Researcher: How can a nanobody grip a surface where greasy side chains lie among acids and bases? Covering the first pays, but burying the second without partners is costly. The target is small ribosomal subunit protein bS6, and residues are numbered sequentially along each chain.

Target: MNRAYEMMVIIDTDVADADNKVIVDRVEALINDAGGELTKTDRWGRRKFAYLINHKAEGYYVVFDFTADPAKLEPMERYLRLHDDVVRHKIFRLPDAEAERRTLAAVAADD

Starting nanobody: EVQLVESGGGLVQPGGSLRLSCTASGMISDFARMGWYRQAPGNQRELAATILIFGSKYYADSVKGRFTISRDKNTVYLQMNSLKPEDTAVYYCHLEDGYSSDDSSDYWGQGTQVTVSS

Folding the sequences together gives this model.
């Protein structure tokens, strides 16, 4: 059963905008492979960390709003975990009622 | 390390209002999720309201229209209006911080008692 998620990804600020897009596009493909749908991508841009992470003082923040089957998310988590340019990622699961709401909204948009 | 300090609980008559506040000390990201859970005697802890990282607000059906959640930086508020005896519970501030690199990114306050009784 699909669930609703919000995911934060922090990308190394040394990465060019084109490489940034490659990561975003790959995340969408992996969400789709997980039986889900990417419904929103929000680029918050460069932000300083409260403390150093991997010897870095800042990162490029992207937030993804999506639905997916939780049993099928490991390939996406592995991609982000192993990617040299991804400083951090964190997936937040939303309440189950939110998953149903987003599924109904997606069906309506295809009308 | 993050510490959460709640305040604003107390005893109120049915139909009355209370405003809870919770301040996070320490370093948190701009996109940490903050919200309120509650636990009535003999029940499991349930989510009452939370602010999602895109800023939209979620409310449990039992409080929708009566409670309003808001946030100013490191402080989250819960305005509770039209209180009912059924709202009697310990209210816990909850924080999920996506900035932290470890699995222990959930933080809980000690709880504040809200009692709605005539």

Modeller: Every structure and binding effect here is computed, not measured. The starting design, our baseline, has no reliable pose, so its contacts are unknown.

Researcher: Substitutions are always in the binder. True or false: L52W, in CDR2, makes it a weaker binder.

Modeller: True, it is predicted to be weaker. The pose stays uncertain, so no contact explains why.

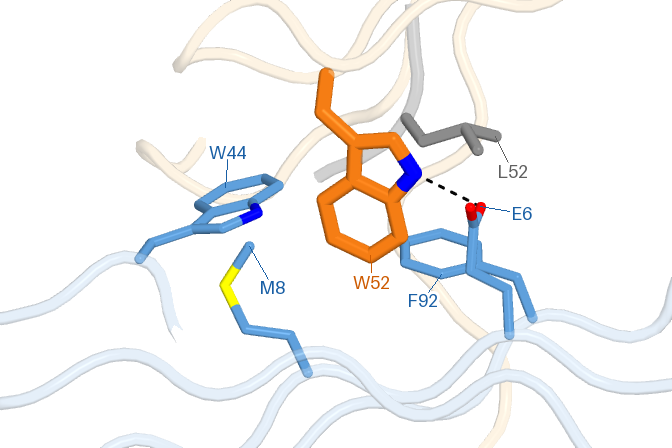
L52W near target Glu6, Met8, Trp44 and Phe92, old binder overlaid, with the old side chain gray, the new orange and target residues blue. Dashes in these pictures mark polar contacts in a single prediction; only those that persist from model to model count as bonds in the text.

Researcher: Describe how D30V+F31W+G98E, spanning CDR1 and CDR3, binds compared with the baseline.

Modeller: More weakly, in the prediction. With three substitutions and no dependable pose, none can be singled out.

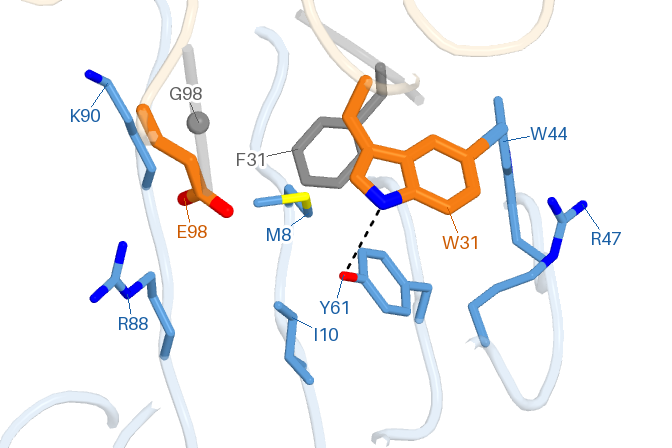
F31W and G98E near target Met8, Ile10, Tyr61 and Lys90.

Researcher: If R33D reverses a charge in CDR1, is the complex more or less stable?

Modeller: Less stable, as modelled. Arginine may suit this position better than a short acid, but there is no trustworthy geometry to check.

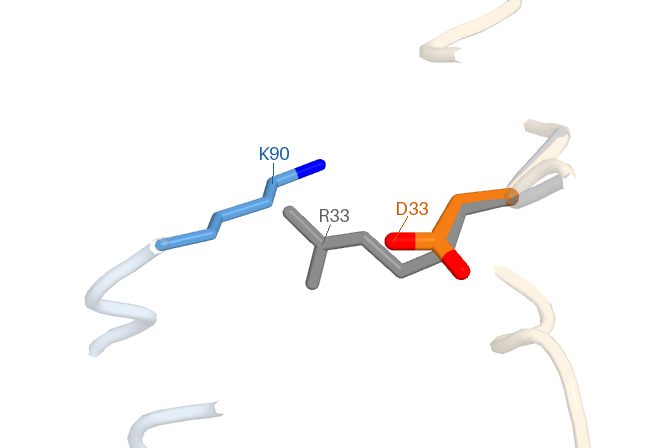
R33D near target Lys90, old binder overlaid.

Researcher: Should I expect I53H, in CDR2, to leave binding intact or change it?

Modeller: Expect a change for the worse. The pose remains unresolved, though a polar ring may be a poor substitute for an aliphatic chain here.

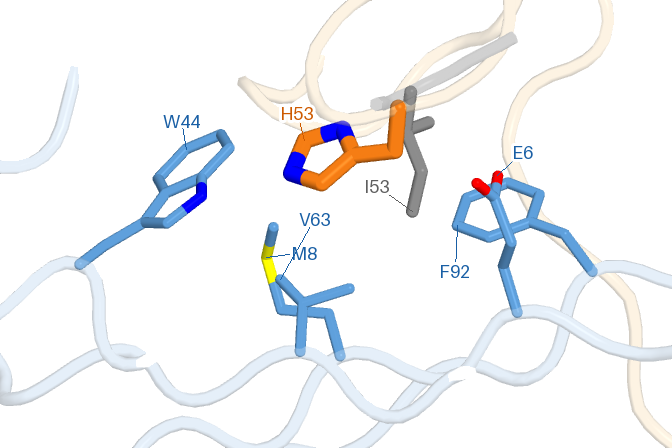
I53H near target Glu6, Trp44, Val63 and Phe92.

Researcher: True or false: S105Q, in CDR3, weakens binding.

Modeller: False, predicted binding strengthens, and this becomes the baseline. A pose now emerges, yet Gln105 has no consistent contact with the target. The benefit may be indirect, perhaps through loop shape.

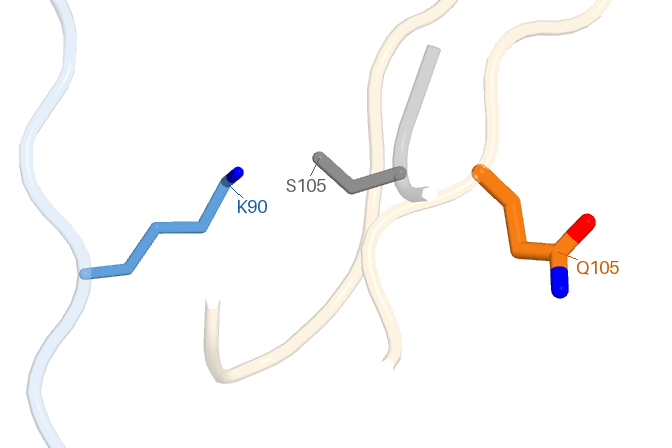
S105Q near target Lys90.

Researcher: In that pose, binder Ile53 lies against target Glu6, Val63 and Phe92, with a backbone hydrogen bond to Glu6. Binder Glu96 forms a salt bridge with Lys90 and rests on Phe92, while Asp103 grazes Tyr51. How does I53R+E96K+D103R compare?

Modeller: It is predicted to bind far more weakly, with no reliable pose. Putting charge on a greasy patch and facing target Lys90 with another lysine are both plausible causes, but they are not separated.

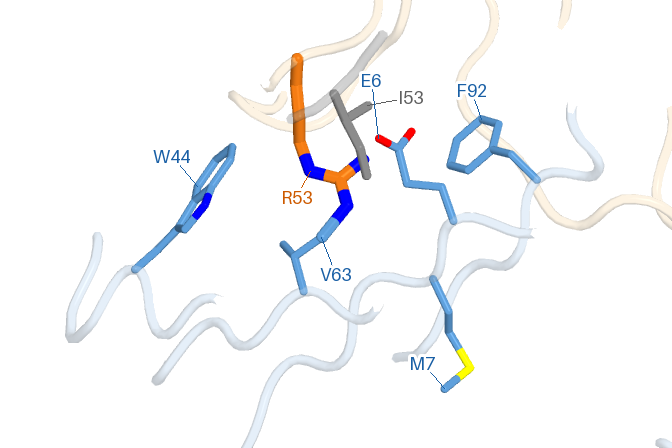
I53R near target Glu6, Trp44, Val63 and Phe92.

Researcher: A32G+I53L+Y59E changes the same Ile53, plus two binder residues without lasting contacts. Is the complex more or less stable?

Modeller: More stable by prediction, so all three enter the baseline. Leu53 keeps the isoleucine's contacts, and Gly32 makes no steady one. Glu59 gains a backbone hydrogen bond to target Arg101, against which binder Tyr58 now packs. Binder Tyr99 loses its contacts with target Phe49, Ala50 and Ile53. The hold on Arg101 may outweigh that loss, though no substitution earns individual credit.

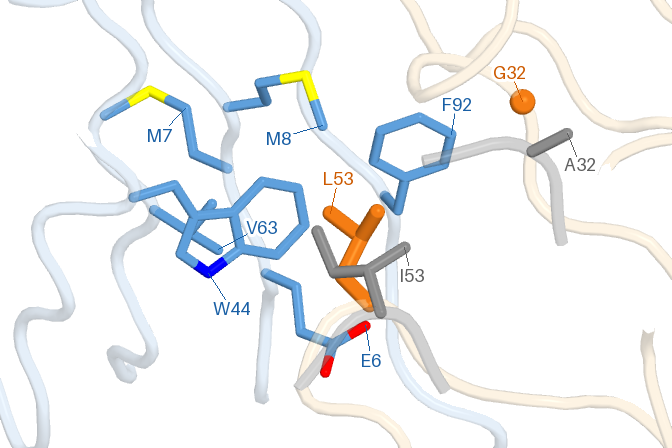
I53L and A32G near target Glu6, Met8, Trp44, Val63 and Phe92.

Researcher: Binder Leu52 now leans on target Glu98, and Asp102 pairs with Arg81. Binder Phe54 covers Glu6, Lys40, Asp42, Val63, Phe64 and Asp65, its backbone hydrogen-bonded to Glu6. Should I expect L52R+F54H+D102E to leave binding intact?

Modeller: No, predicted binding becomes much worse and the pose is no longer dependable. Histidine may cover that broad patch poorly, but either of the other substitutions could be responsible.

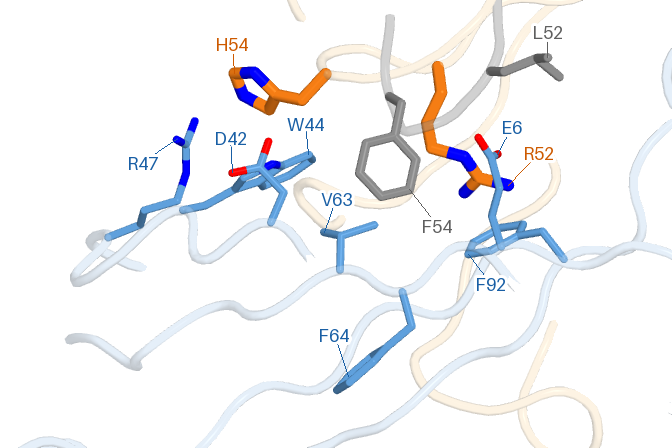
F54H and L52R near target Glu6, Asp42, Val63 and Phe92, laid onto the baseline pose.

Researcher: F54M+G98R+Y99F replaces that phenylalanine too. Binder Gly98 brushes target Lys90, Ile91 and Phe92, and Tyr99 bonds backbone to backbone with Ile91. True or false: it weakens binding.

Modeller: True, and greatly, according to the prediction. No credible pose remains. Methionine lacks the flat ring, and arginine could crowd the glycine's spot beside Lys90, but both explanations are conjecture.

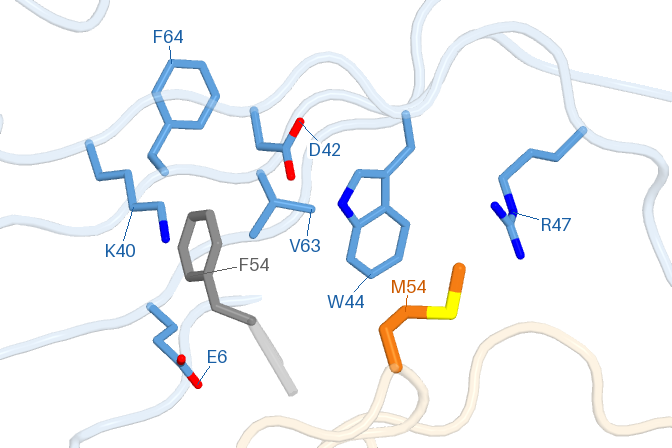
F54M near target Glu6, Lys40, Asp42 and Val63, laid onto the baseline pose.

Researcher: D102S alone replaces the CDR3 aspartate that forms a salt bridge with target Arg81. Describe its binding against the baseline.

Modeller: It is predicted to bind more tightly and is carried forward. Ser102 has no stable target contact, so the bridge appears dispensable. Releasing it may let CDR3 settle differently: in this new baseline, binder Tyr99 and Ser100 both pair with the backbone of target His89.

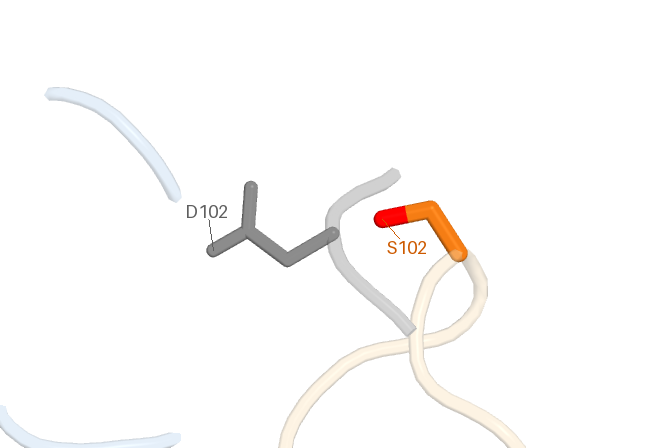
D102S, old binder overlaid, with no target residue close enough to draw.

Researcher: Binder Leu53 now packs against target Glu6, Trp44, Val63 and Phe92, and retains its backbone bond to Glu6. With L53V, is the complex more or less stable?

Modeller: Much less stable, as computed. Val53 touches only Trp44, and the backbone bond goes. Binder Leu52 shifts from Leu94 and Glu98 to Glu6 and Phe92, Phe54 picks up Met8, and Phe31 leaves Phe92. Valine is probably too short to span a patch that leucine and isoleucine both reach across.

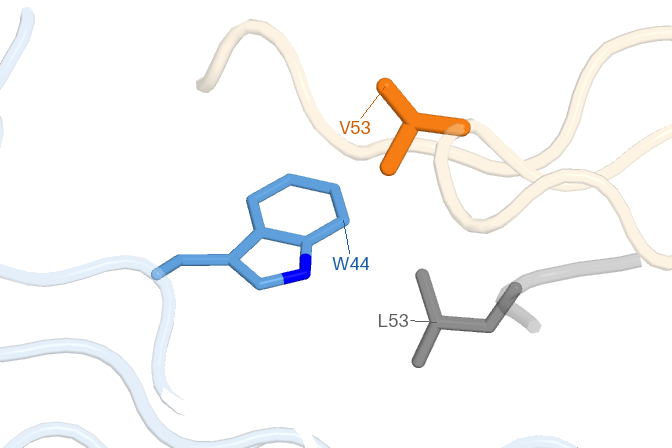
L53V near target Trp44, old binder overlaid.

Researcher: Binder Ser56 skims target Arg102, Tyr58 lies along Pro95, Ala97, Glu98 and Arg101, and Ser100 has that backbone bond to His89. Should I expect S56R+Y58S+S100A to change binding?

Modeller: Yes, the prediction is far worse, with no convincing pose. Serine cannot cover the tyrosine's area, and Arg56 might repel target Arg102. Their shares, and that of Ala100, are unknown.

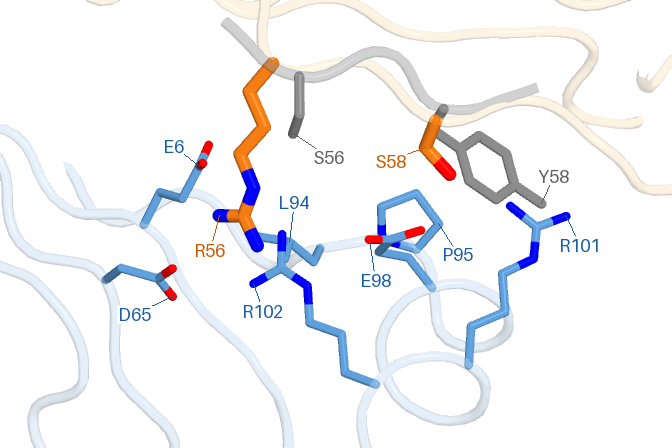
S56R and Y58S near target Pro95, Glu98, Arg101 and Arg102, laid onto the baseline pose.

Researcher: F54T+Y58F+Y99E changes three binder rings. Phe54 and Tyr58 sit as before. Tyr99 packs against target Tyr51 and Arg88, hydrogen-bonding to Tyr51 and the His89 backbone. True or false: binding weakens.

Modeller: True, modelled binding is weaker. Thr54 keeps the backbone bond to Glu6 and adds another hydrogen bond there, but loses the broad packing. Phe58 preserves the tyrosine's contacts. Glu99 still touches Arg88 and forms a salt bridge with it, while letting go of Tyr51 and His89. The new polar links apparently fail to repay what is lost.

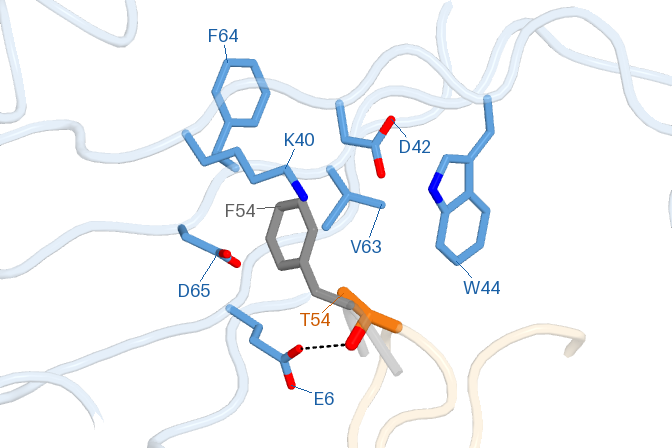
F54T near target Glu6, Lys40, Asp42, Val63 and Asp65.

Researcher: Describe how Y99N binds, changing only that tyrosine against target Tyr51, Arg88 and His89.

Modeller: Far more weakly than the baseline, the prediction says. Asn99 holds no steady contact. Binder Met27 also loses Tyr51, Phe31 loses Phe92, and Ser104 loses its hydrogen bond to Lys90. The tyrosine seems to brace both CDR1 and CDR3. Asparagine has neither its ring nor the charge with which glutamate holds Arg88.

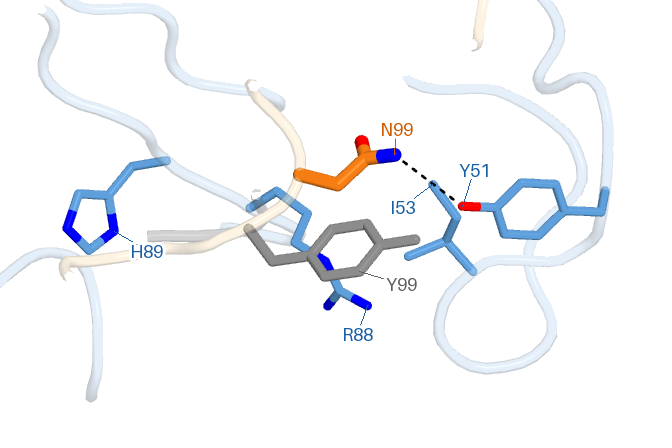
Y99N near target Tyr51, Ile53, Arg88 and His89.

Researcher: Binder Gly32 just brushes target Phe92, Ser56 skims Arg102, and Tyr58 spans its patch from Pro95 to Arg101. With G32N+S56W+Y58W, is the complex more or less stable?

Modeller: Far less stable in the model, and the pose moves. Asn32 grazes Lys90 and Phe92, Trp56 packs against Asp65 and Leu94, and Trp58 keeps only Pro95. Binder Phe31 trades Ile10 for Glu6 and Val63, Leu52 trades Glu98 for Phe92, and Leu53 stops packing on Glu6. Added bulk probably displaces the loops, though no single substitution can be blamed.

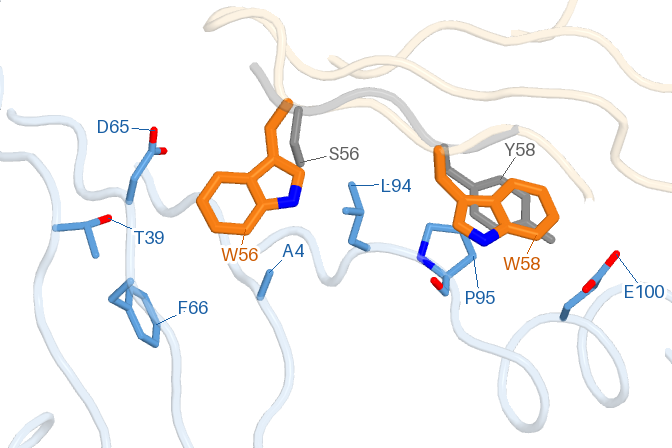
Y58W and S56W near target Asp65, Leu94 and Pro95, old binder overlaid.

Researcher: Should I expect G32S alone, at that light touch on target Phe92, to leave binding intact?

Modeller: No, expect a large change for the worse. Ser32 makes no lasting contact, and binder Phe54 loses its backbone bond to Glu6. Glycine may provide room or a backbone shape that helps CDR2 sit properly. Alanine permits a pose in an earlier baseline, so side chains here seem costly rather than impossible.

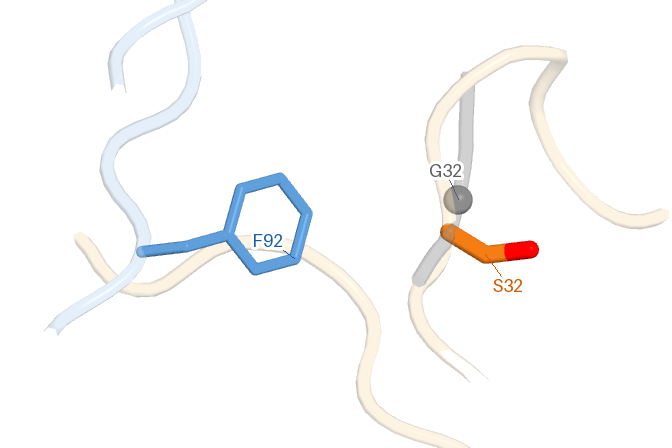
G32S near target Phe92.

Researcher: Binder Leu52 rests on target Leu94 and Glu98, Tyr58 on its usual patch, and Ser100 bonds to the His89 backbone. True or false: L52I+Y58F+S100G weakens binding.

Modeller: True, predicted binding falls sharply and the pose becomes unreliable. Since Phe58 keeps its contacts in another variant, suspicion leans toward the branching of Ile52 or the flexibility of Gly100, but neither is tested alone.

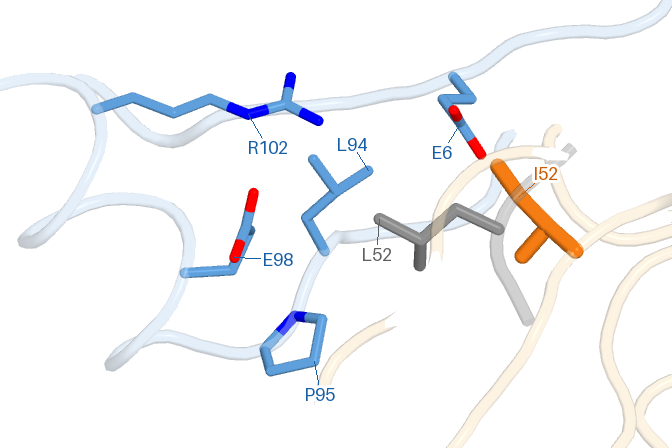
L52I near target Leu94, Pro95, Glu98 and Arg102, laid onto the baseline pose.

Researcher: Which design comes out best overall?

Modeller: The one carrying A32G+I53L+Y59E+D102S+S105Q. It is predicted to bind far better than the start, with moderate confidence in its interface.

Its sequence is: EVQLVESGGGLVQPGGSLRLSCTASGMISDFGRMGWYRQAPGNQRELAATILLFGSKYEADSVKGRFTISRDKNTVYLQMNSLKPEDTAVYYCHLEDGYSSSDSQDYWGQGTQVTVSS

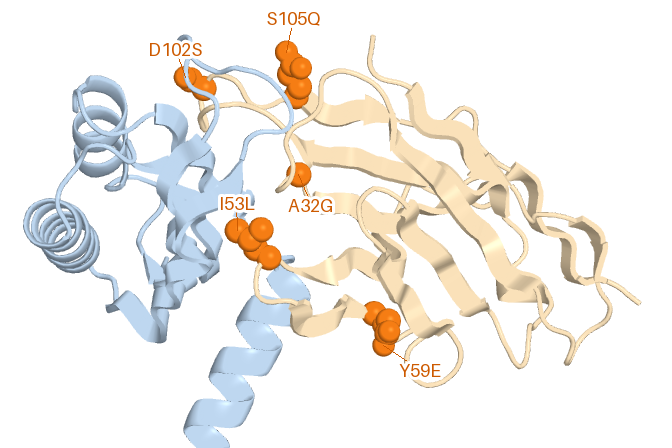
The whole final complex, target pale blue and binder pale orange, with side chains that differ from the start as orange spheres.

Researcher: So what does this target want from a binder?

Modeller: The predictions favor nonpolar cover over its strands, secured by backbone hydrogen bonds. Binder Leu53 supplies the reach across Trp44, Val63 and Phe92, Phe54 adds a broad ring, and both bond to Glu6. Binder Phe31 covers Met8, Ile10 and Phe92. On one flank, Tyr99 holds Tyr51 and Arg88 and joins Ser100 in pairing with the His89 backbone. On the other, Leu52 meets Leu94 and Glu98, and a six-membered ring at binder position 58 fits from Pro95 to Arg101.

Binder acids complement the target's bases, Glu96 with Lys90 and Asp61 with Arg101, though neither is tested alone. The predictions also favor glycine at 32, arginine at 33, serine at 102 and glutamine at 105, some evidently for indirect reasons.

They argue against a shorter or polar side chain at 53, tryptophan at 52, serine at 32 and asparagine at 99. Less certainly, because the substitutions come in groups, they discourage replacing the ring at 54, adding bulk at 56 and 58, or placing positive charge beside target Lys90.